# Side Chains at the Interface of a Nanobody and a DUF4429 Protein

The target is a DUF4429 domain-containing protein from Bacillota.

Target sequence: MTKEFENIVIDPKERKFKIIDGTTGEYSLDDIDTISILNEQASFKGKSEPFLHQVLGGITFSSGAMEPQLYVGLKIKMKDGNNLALYVSKKPVNFNSDIYHHDVKEAQNIKSLLNKAA

Starting nanobody, numbered sequentially rather than by an antibody scheme: EVQLVESGGGLVQPGGSLTLSCAASGFTVSDNQMAWYRQAPGKKRELVAGIMTDGSEGYMDSVKGRFTISRDNAKNSVYLQMNSLRAEDTAVYYCAAFVQLDDGDDIWRLYWGQGTLVTVSS

Predicted starting complex, target first:
């Protein structure tokens, strides 16, 4: 059954998924190796390799802001060694906010659906 | 089962010093991010200082050079040394822990202690 989210389309019958926000493109479900939920410092989205600038636990001391806004997303490691990014947060979010928790739940749901389909 | 217990607050004169302690249980302090927050009456809770797993430290601008965060891994505890205290430092101070819920994912839960009151009064 095809599952459609604003940021991803999952088609288990065709063995494909399409990333809309992140590493845009169409990919094979059979090529997925591992999936991790990660937080990217919001100021770097679109300006560097996805998830190069992670925010671990909501605070950081390696930049000018100690509590930066973030994007919740999925890092999808493919069997050929390529890493794909899927962003779940639509806007920058604050750690531990209601929308952050909602985005984490959605990331967990998408991760579960991808693992079941793969 | 995660618990954070602060102690060491009290009444102190401007220019004085206090050491706050936070005893942690249910997780390993050195494996997680730890912080001190404070909340003055009528104000939002604000991040004062933090210490990362690799030992790097950070401080809000108004406390830099006056406050020092540290940890003692053997006692599973975190400390805030507060020197040159000012009236504006008066607040309830909270120990905070950012504890990872899952090994493979960046899913963190924020835990709070009950707080310890620091009053700086002339």
């Amino acid at each position: 059954m095809t599952k459609e989210f604003e940021n991803i389309v999952i088609d288990p019958k065709e063995r494909k998924f399409k990333i809309i926000d992140g590493t845009t493109g169409e990919y094979s479900l059979d090529d997925i190796d591992t999936i991790s939920i990660l937080n990217e410092q919001a100021s770097f989205k679109g300006k560097s390799e996805p998830f190069l600038h992670q925010v671990l636990g909501g605070i950081t001391f390696s930049s000018g802001a100690m509590e930066p806004q973030l994007y919740v997303g999925l890092k999808i490691k493919m069997k050929d060694g390529n890493n794909l990014a899927l962003y779940v947060s639509k806007k920058p979010v604050n750690f531990n906010s209601d929308i952050y928790h909602h985005d984490v739940k959605e990331a967990q749901n998408i991760k579960s659906l991808l693992n079941k389909a793969a | 089962e995660v618990q954070l217990v602060e102690s060491g607050g009290g009444l102190v004169q401007p220019g004085g010093s206090l050491t706050l302690s936070c005893a942690a249980s249910g997780f390993t302090v050195s494996d997680n991010q730890m912080a001190w927050y404070r909340q003055a009456p009528g104000k939002k809770r604000e991040l004062v200082a933090g210490i990362m797993t690799d030992g790097s430290e950070g401080y809000m601008d108004s406390v830099k050079g006056r406050f020092t965060i540290s940890r003692d891994n053997a006692k599973n505890s975190v400390y805030l040394q507060m020197n040159s205290l000012r009236a504006e430092d008066t607040a309830v101070y909270y120990c905070a822990a950012f504890v990872q819920l899952d090994d493979g994912d960046d899913i963190w839960r924020l835990y709070w202690g009950q707080g310890t009151l620091v009053t700086v009064s002339s």

All structures and changes in binding described here come from computational prediction, not from measurement.

## CDR2 and the CDR3 aspartates

Round 1 changes binder Gly58 to Leu and Asp105 to Ile. The glycine grazes target Phe61 and Met66, while the aspartate hydrogen-bonds to the backbone of target Ile37 and forms a salt bridge with target Lys111. Predicted binding is far weaker, and the variant has no reliable placement. Isoleucine cannot make those polar bonds, although either edit could be responsible.

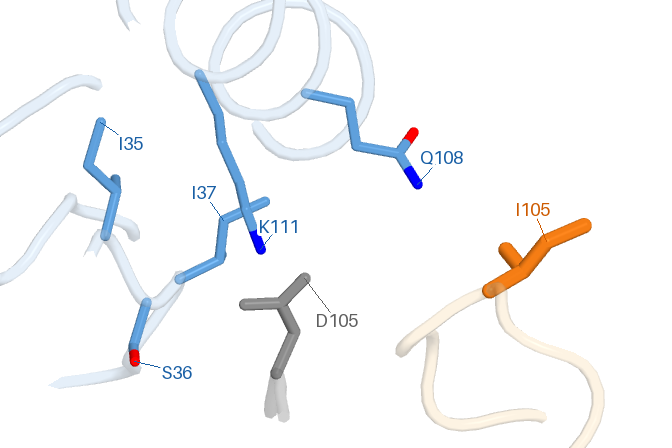
Asp105 to Ile, overlaid on the earlier pose near target Ile37 and Lys111, with the old side chain gray, the new one orange and target residues blue. These views use one predicted model apiece and draw its polar contacts as dashes; the description keeps to bonds found in a majority of the models.

Round 2 returns to the starting design, changing Asp105 to Met and Trp108 to Tyr. The aspartate bonds to target Ile37 and Lys111, and the tryptophan rests against target Leu56, Gly57 and Phe95. The pair ranks far lower. Its pose is uncertain, so the costs of losing a charge and shrinking a ring cannot be separated.

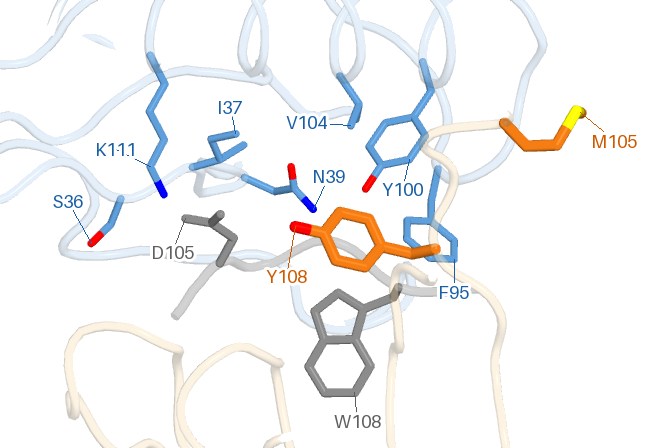
Trp108 to Tyr and Asp105 to Met, with target Ile37, Phe95 and Lys111.

Round 3 combines Gly58 to Tyr, Tyr59 to Arg and Asp106 to Pro. The first two residues brush target Met66, while Asp106 pairs its backbone with that of target Ile37 and contacts target Leu38 and Asn39. Computed binding drops sharply, leaving no trustworthy pose. Proline lacks an amide hydrogen and may disrupt the backbone pairing, though the CDR2 edits could also contribute.

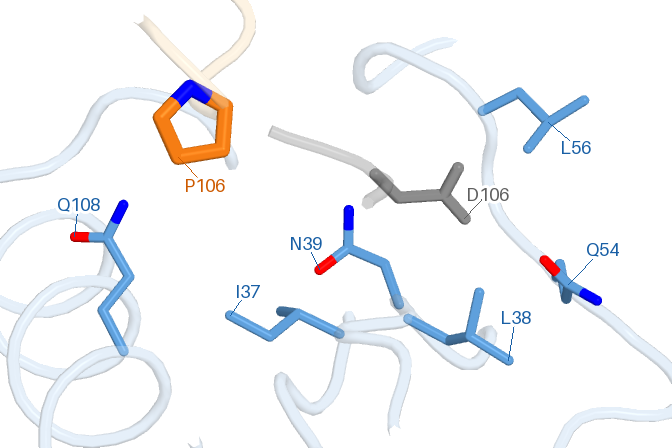
Asp106 to Pro, overlaid on the earlier pose beside target Ile37, Leu38 and Asn39.

## CDR1 and the target loop around Ile59

Round 4 changes Gln33 to Val. The glutamine hydrogen-bonds to the backbone of target Leu56 and lies against target Leu56, Gly57 and Ile59. The variant ranks far higher and becomes the current lead.

Val33 touches only target Ile59. Elsewhere, binder Phe98 gains contact with target Gly58, and binder Asp106 gains a hydrogen bond to the backbone of target Asn39. A compact nonpolar side chain probably suits this hydrophobic patch better than an amide, which must shed water to be buried.

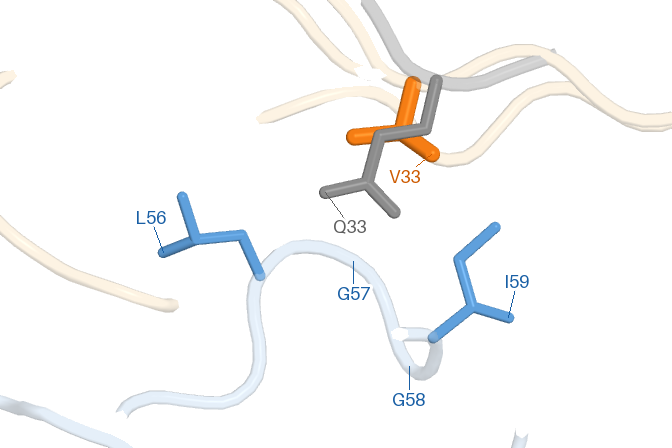
Gln33 to Val, with target Leu56, Gly57 and Ile59.

## The target strand and the CDR2 rim

Round 5, carrying Val33 forward, changes binder Gly58 to Val and Asp105 to Arg. The glycine sits at the edge of target Phe61 and Met66, and the aspartate pairs with target Lys111. Together the edits are predicted to be very harmful, and no dependable pose emerges. Arginine may repel the lysine, and valine may crowd CDR2.

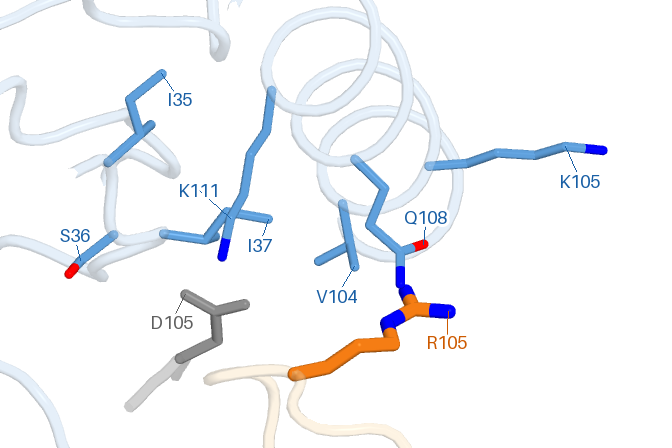
Asp105 to Arg, overlaid on the earlier pose near target Ile37, Gln108 and Lys111.

Round 6 changes only Asp106 to Tyr. The aspartate contacts target Leu38 and hydrogen-bonds with target Ile37 and Asn39. The variant underperforms badly in silico. Tyrosine keeps the backbone pairing and the Leu38 contact and reaches target Gln54 and Leu56, but loses the Asn39 bonds. Its rigid, bulky ring may fit poorly here despite the added contacts.

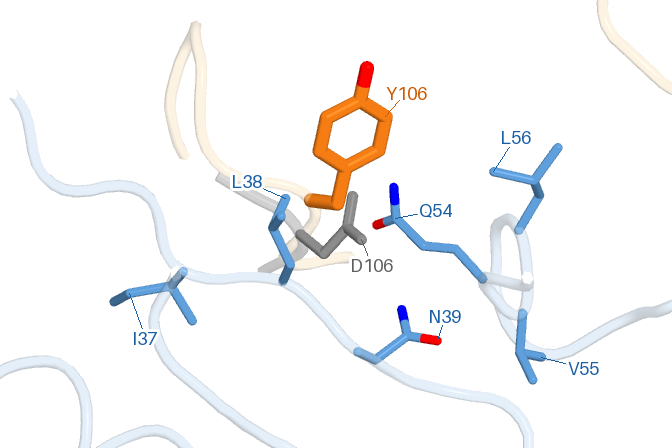
Asp106 to Tyr, with target Leu38, Asn39, Gln54 and Leu56.

Round 7 makes Met52 to Tyr, Gly104 to Ile and Asp106 to Leu. The methionine nestles against target Leu56, Ile59 and Phe61, the glycine skims target Ser36 and Ile37, and the aspartate lies along target Ile37 to Asn39. Predicted binding is much weaker. With both loops altered and the pose unresolved, no single cause can be assigned.

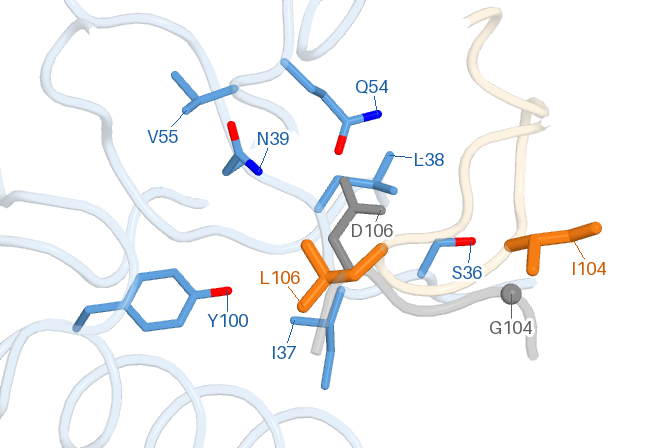
Asp106 to Leu and Gly104 to Ile, with target Ser36 through Asn39.

Round 8 changes Ser56 to Asp, Asp102 to Gly and Asp105 to Pro. Ser56 just reaches target Phe61, Asp102 has no steady partner, and Asp105 holds target Ile37 and Lys111. This variant ranks far lower and cannot be placed reliably. Proline is a plausible cause, since it removes the charge and constrains the backbone, but it is not tested alone.

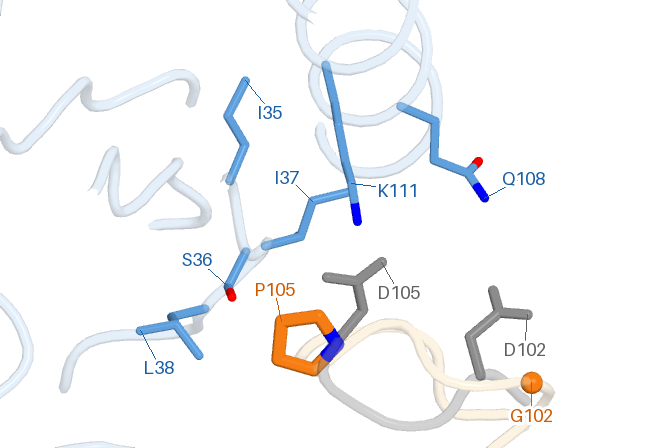
Asp105 to Pro and Asp102 to Gly, overlaid on the earlier pose near target Ile37 and Lys111.

Round 9 introduces Glu57 to Tyr, Asp102 to Gln and Asp105 to Leu. Glu57 lightly touches target Phe61, Asp102 makes no lasting contact, and Asp105 bonds to target Ile37 and Lys111. Computed binding falls steeply, and the pose is again uncertain. Every replacement of Asp105 shares this result, suggesting that its carboxylate matters, although each comes with other edits.

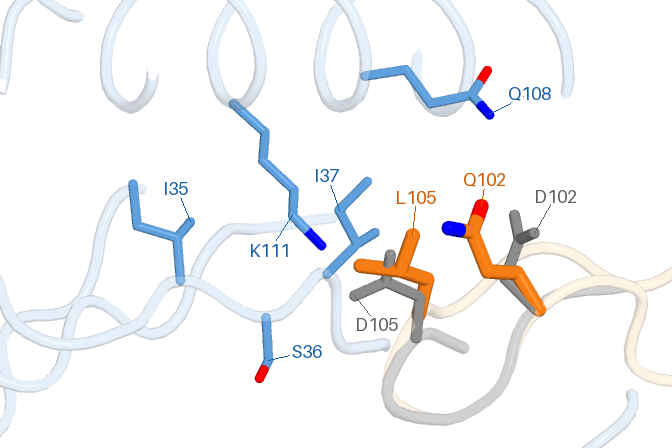
Asp105 to Leu and Asp102 to Gln, overlaid on the earlier pose near target Ile37 and Lys111.

## Around target Phe95 and Phe61

Round 10 changes Leu110 to Ile, at a position that leans on target Asn96. The edit is predicted to be very harmful. Isoleucine retains that contact and adds target Phe95, while binder Phe98 loses target Gly58. Branching nearer the backbone may shift neighboring side chains, but the contacts do not explain so large a decline.

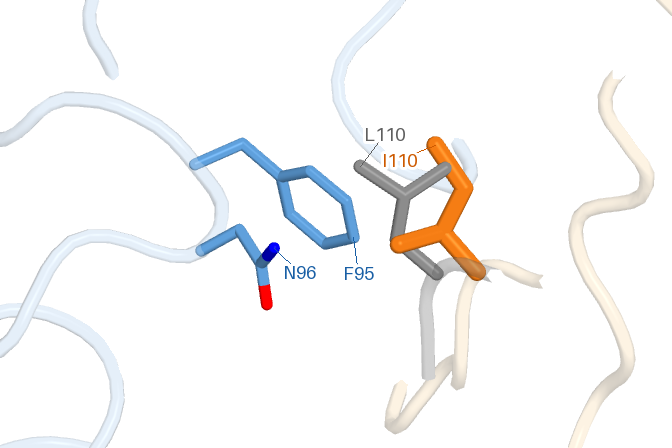
Leu110 to Ile, with target Phe95 and Asn96.

Round 11 changes binder Ser56 to Glu, Gly58 to Ala and Gly104 to Tyr. The first two residues graze target Phe61, and the third skims target Ser36 and Ile37. The combination ranks far below the current lead, with no credible pose. One or both glycines may provide space or backbone flexibility that these replacements remove.

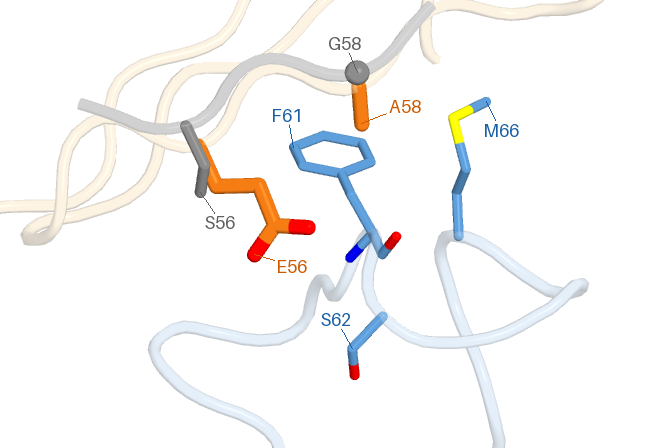
Gly58 to Ala and Ser56 to Glu, overlaid on the earlier pose near target Phe61, Ser62 and Met66.

Round 12 changes Phe98 to Leu. The ring spans target Gly57, Gly58, Ile59 and Phe95. Predicted binding becomes far weaker. Leucine keeps only target Gly57 and Phe95, and binder Val33 also loses touch with target Ile59. The shorter side chain probably lacks the reach to bridge this patch.

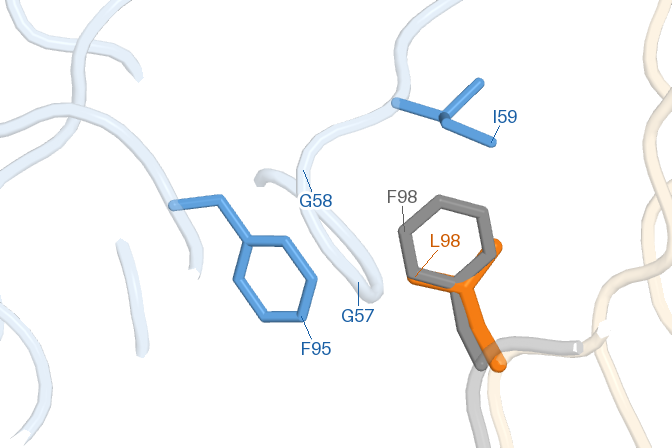
Phe98 to Leu, with target Gly57, Gly58, Ile59 and Phe95.

Round 13 tests binder Gly58 to Ile alone, replacing a residue in faint contact with target Phe61 and Met66. The variant greatly underperforms in silico and has no well-defined placement. Here the loss belongs to one edit. Since every variant with a side chain at this position fares poorly, tight space or a backbone shape favoring glycine seems likely.

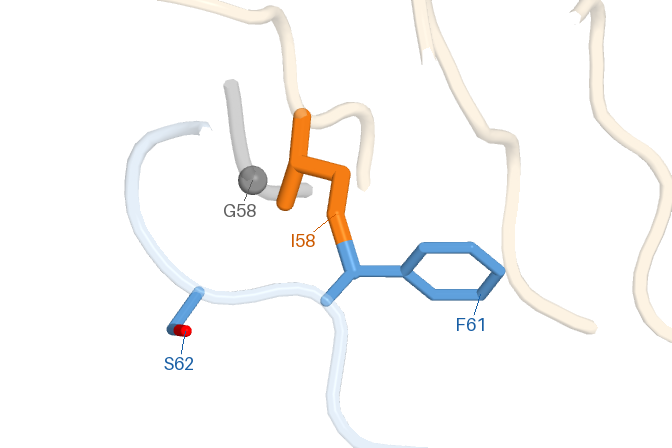
Binder Gly58 to Ile, with target Phe61 and Ser62.

## The target loop from Gln54 to Met66 and its neighbors

Round 14 combines Val33 to Ile, Gly104 to Lys and Asp106 to Lys. The valine touches target Ile59, the glycine skims target Ser36 and Ile37, and the aspartate contacts target Ile37, Leu38 and Asn39. Computed binding goes up, and all three edits pass into the current lead.

Ile33 reaches target Leu56 as well as Ile59, while Lys104 stays peripheral. Lys106 keeps the backbone pairing and Leu38 contact without the Asn39 bonds, so those bonds appear dispensable. Binder Leu110 gains target Phe95, and binder Phe98 loses target Gly58. Fuller hydrophobic packing at position 33 may contribute, but no edit is isolated.

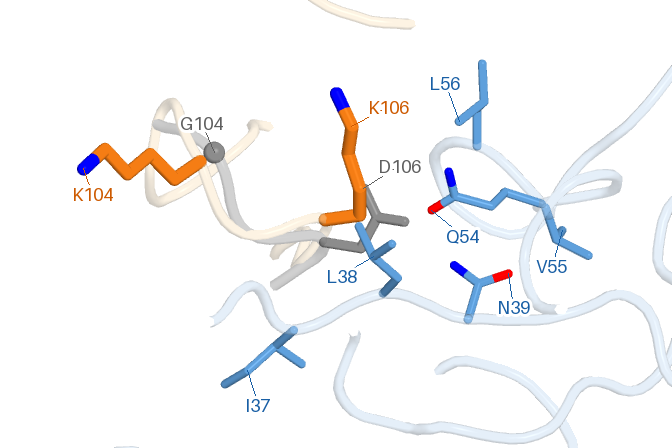
Asp106 to Lys and Gly104 to Lys, with target Ile37, Leu38, Asn39 and Gln54.

Round 15 changes Trp108 to Tyr by itself. The indole covers target Leu56, Gly57 and Phe95. The variant ranks far lower. Tyrosine touches the same residues, so lost partners do not explain the result; its smaller, more polar ring may fill the site less well.

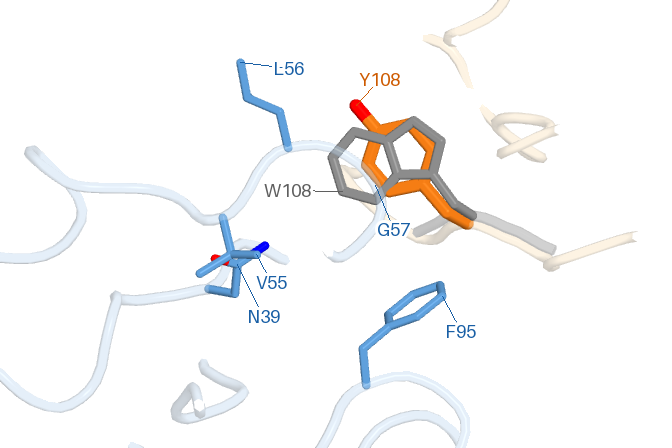
Trp108 to Tyr, with target Leu56, Gly57 and Phe95.

Round 16 changes Tyr59 to Lys, where the ring only brushes target Met66. Predicted binding is much weaker. Lysine keeps that slight contact, but binder Ile33 loses target Leu56, and binder Met52 loses target Leu56 and Ile59. The tyrosine may therefore act indirectly, supporting the residues that do the packing.

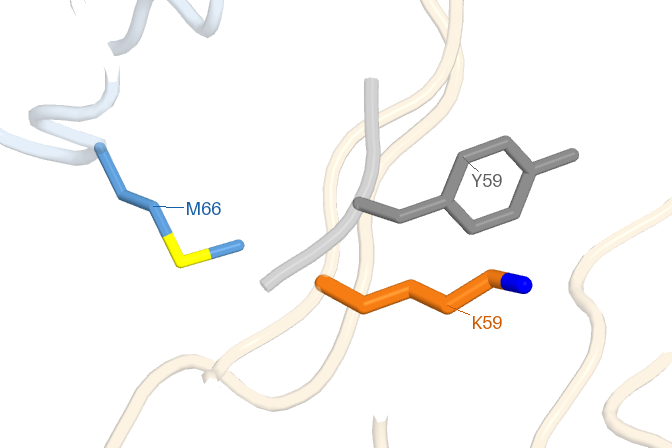
Tyr59 to Lys, with target Met66.

Round 17 makes Ser56 to Asn, Ile107 to Pro and Trp108 to Phe. The serine borders target Phe61, the isoleucine rests on target Ile37 and Val104, and the tryptophan meets target Leu56, Gly57 and Phe95. The set is predicted to be strongly harmful and yields no reliable pose. Proline could distort CDR3, and the smaller ring could leave a gap.

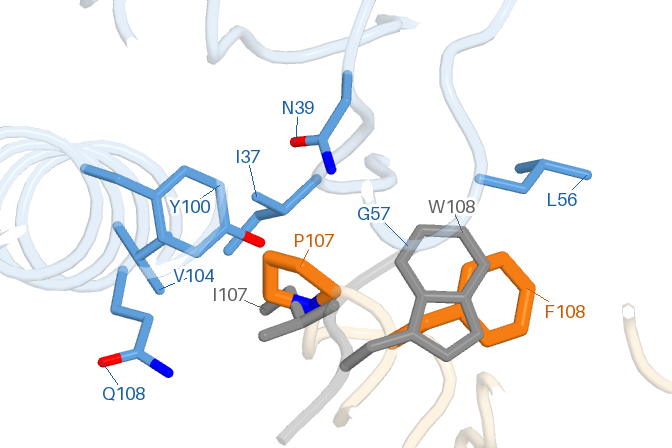
Trp108 to Phe and Ile107 to Pro, with target Ile37, Leu56, Gly57 and Val104.

Round 18 changes Phe98 to Met and Lys104 to Gly. The phenylalanine lies against target Gly57, Ile59 and Phe95, while the lysine grazes target Ser36 through Leu38. The variant outperforms the current lead in silico and replaces it.

Met98 keeps the ring's partners, including the target Ile59 contact that leucine loses, and the restored Gly104 just touches target Ser36. Methionine may offer enough reach with more flexibility, though the glycine could also account for the gain.

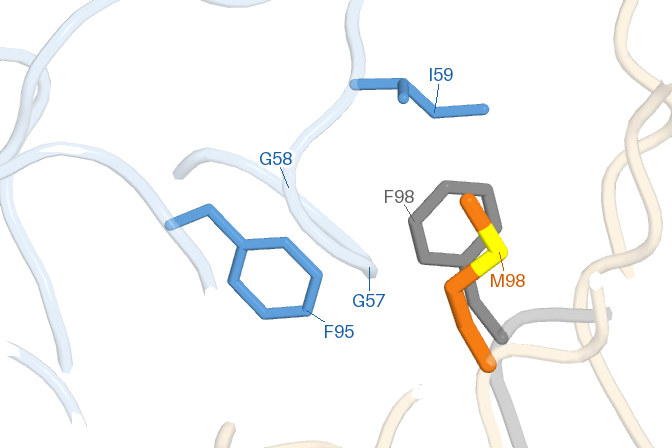
Phe98 to Met, with target Gly57, Ile59 and Phe95.

## The interface as a whole

The round 18 design is the best of the series. It differs from the start by Gln33 to Ile, Phe98 to Met and Asp106 to Lys, ranks far higher, and has a confidently predicted interface.

Final sequence: EVQLVESGGGLVQPGGSLTLSCAASGFTVSDNIMAWYRQAPGKKRELVAGIMTDGSEGYMDSVKGRFTISRDNAKNSVYLQMNSLRAEDTAVYYCAAMVQLDDGDKIWRLYWGQGTLVTVSS

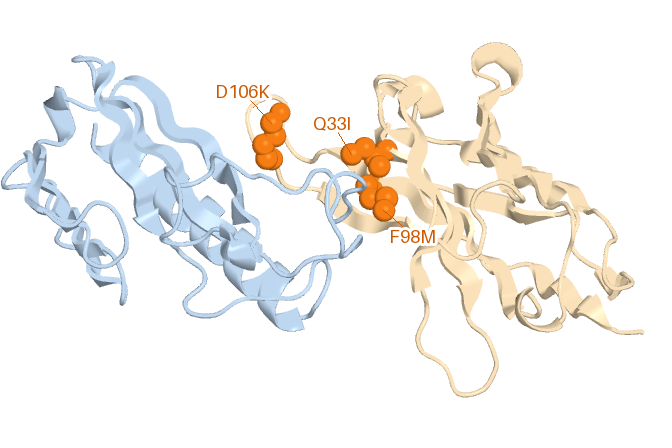
The final complex, with the target pale blue, the binder pale orange and side chains that differ from the start as orange spheres.

The predictions favor a hydrophobic surface against target Leu56, Ile59, Phe61 and Phe95. On the binder, this means valine or isoleucine at 33, methionine or phenylalanine at 98, tryptophan at 108 and leucine at 110, alongside Met52. The unedited framework extends the interface, with binder Leu47 against target Phe61 and Met66 and binder Tyr37 hydrogen-bonded to target Glu67.

Along the target strand, the favored designs keep binder Asp105 for its bonds to target Ile37 and Lys111, aspartate or lysine at 106 with its backbone paired to target Ile37, and Ile107 between that strand and the neighboring helix.

The predictions disfavor tyrosine at binder 106 or 108, leucine at 98 and isoleucine at 110. Prolines at 105 to 107 also look unsuitable, though they appear only in combinations. Binder Gly58 and Tyr59 are best retained, since replacing either sharply weakens predicted binding despite their slight contact with the target.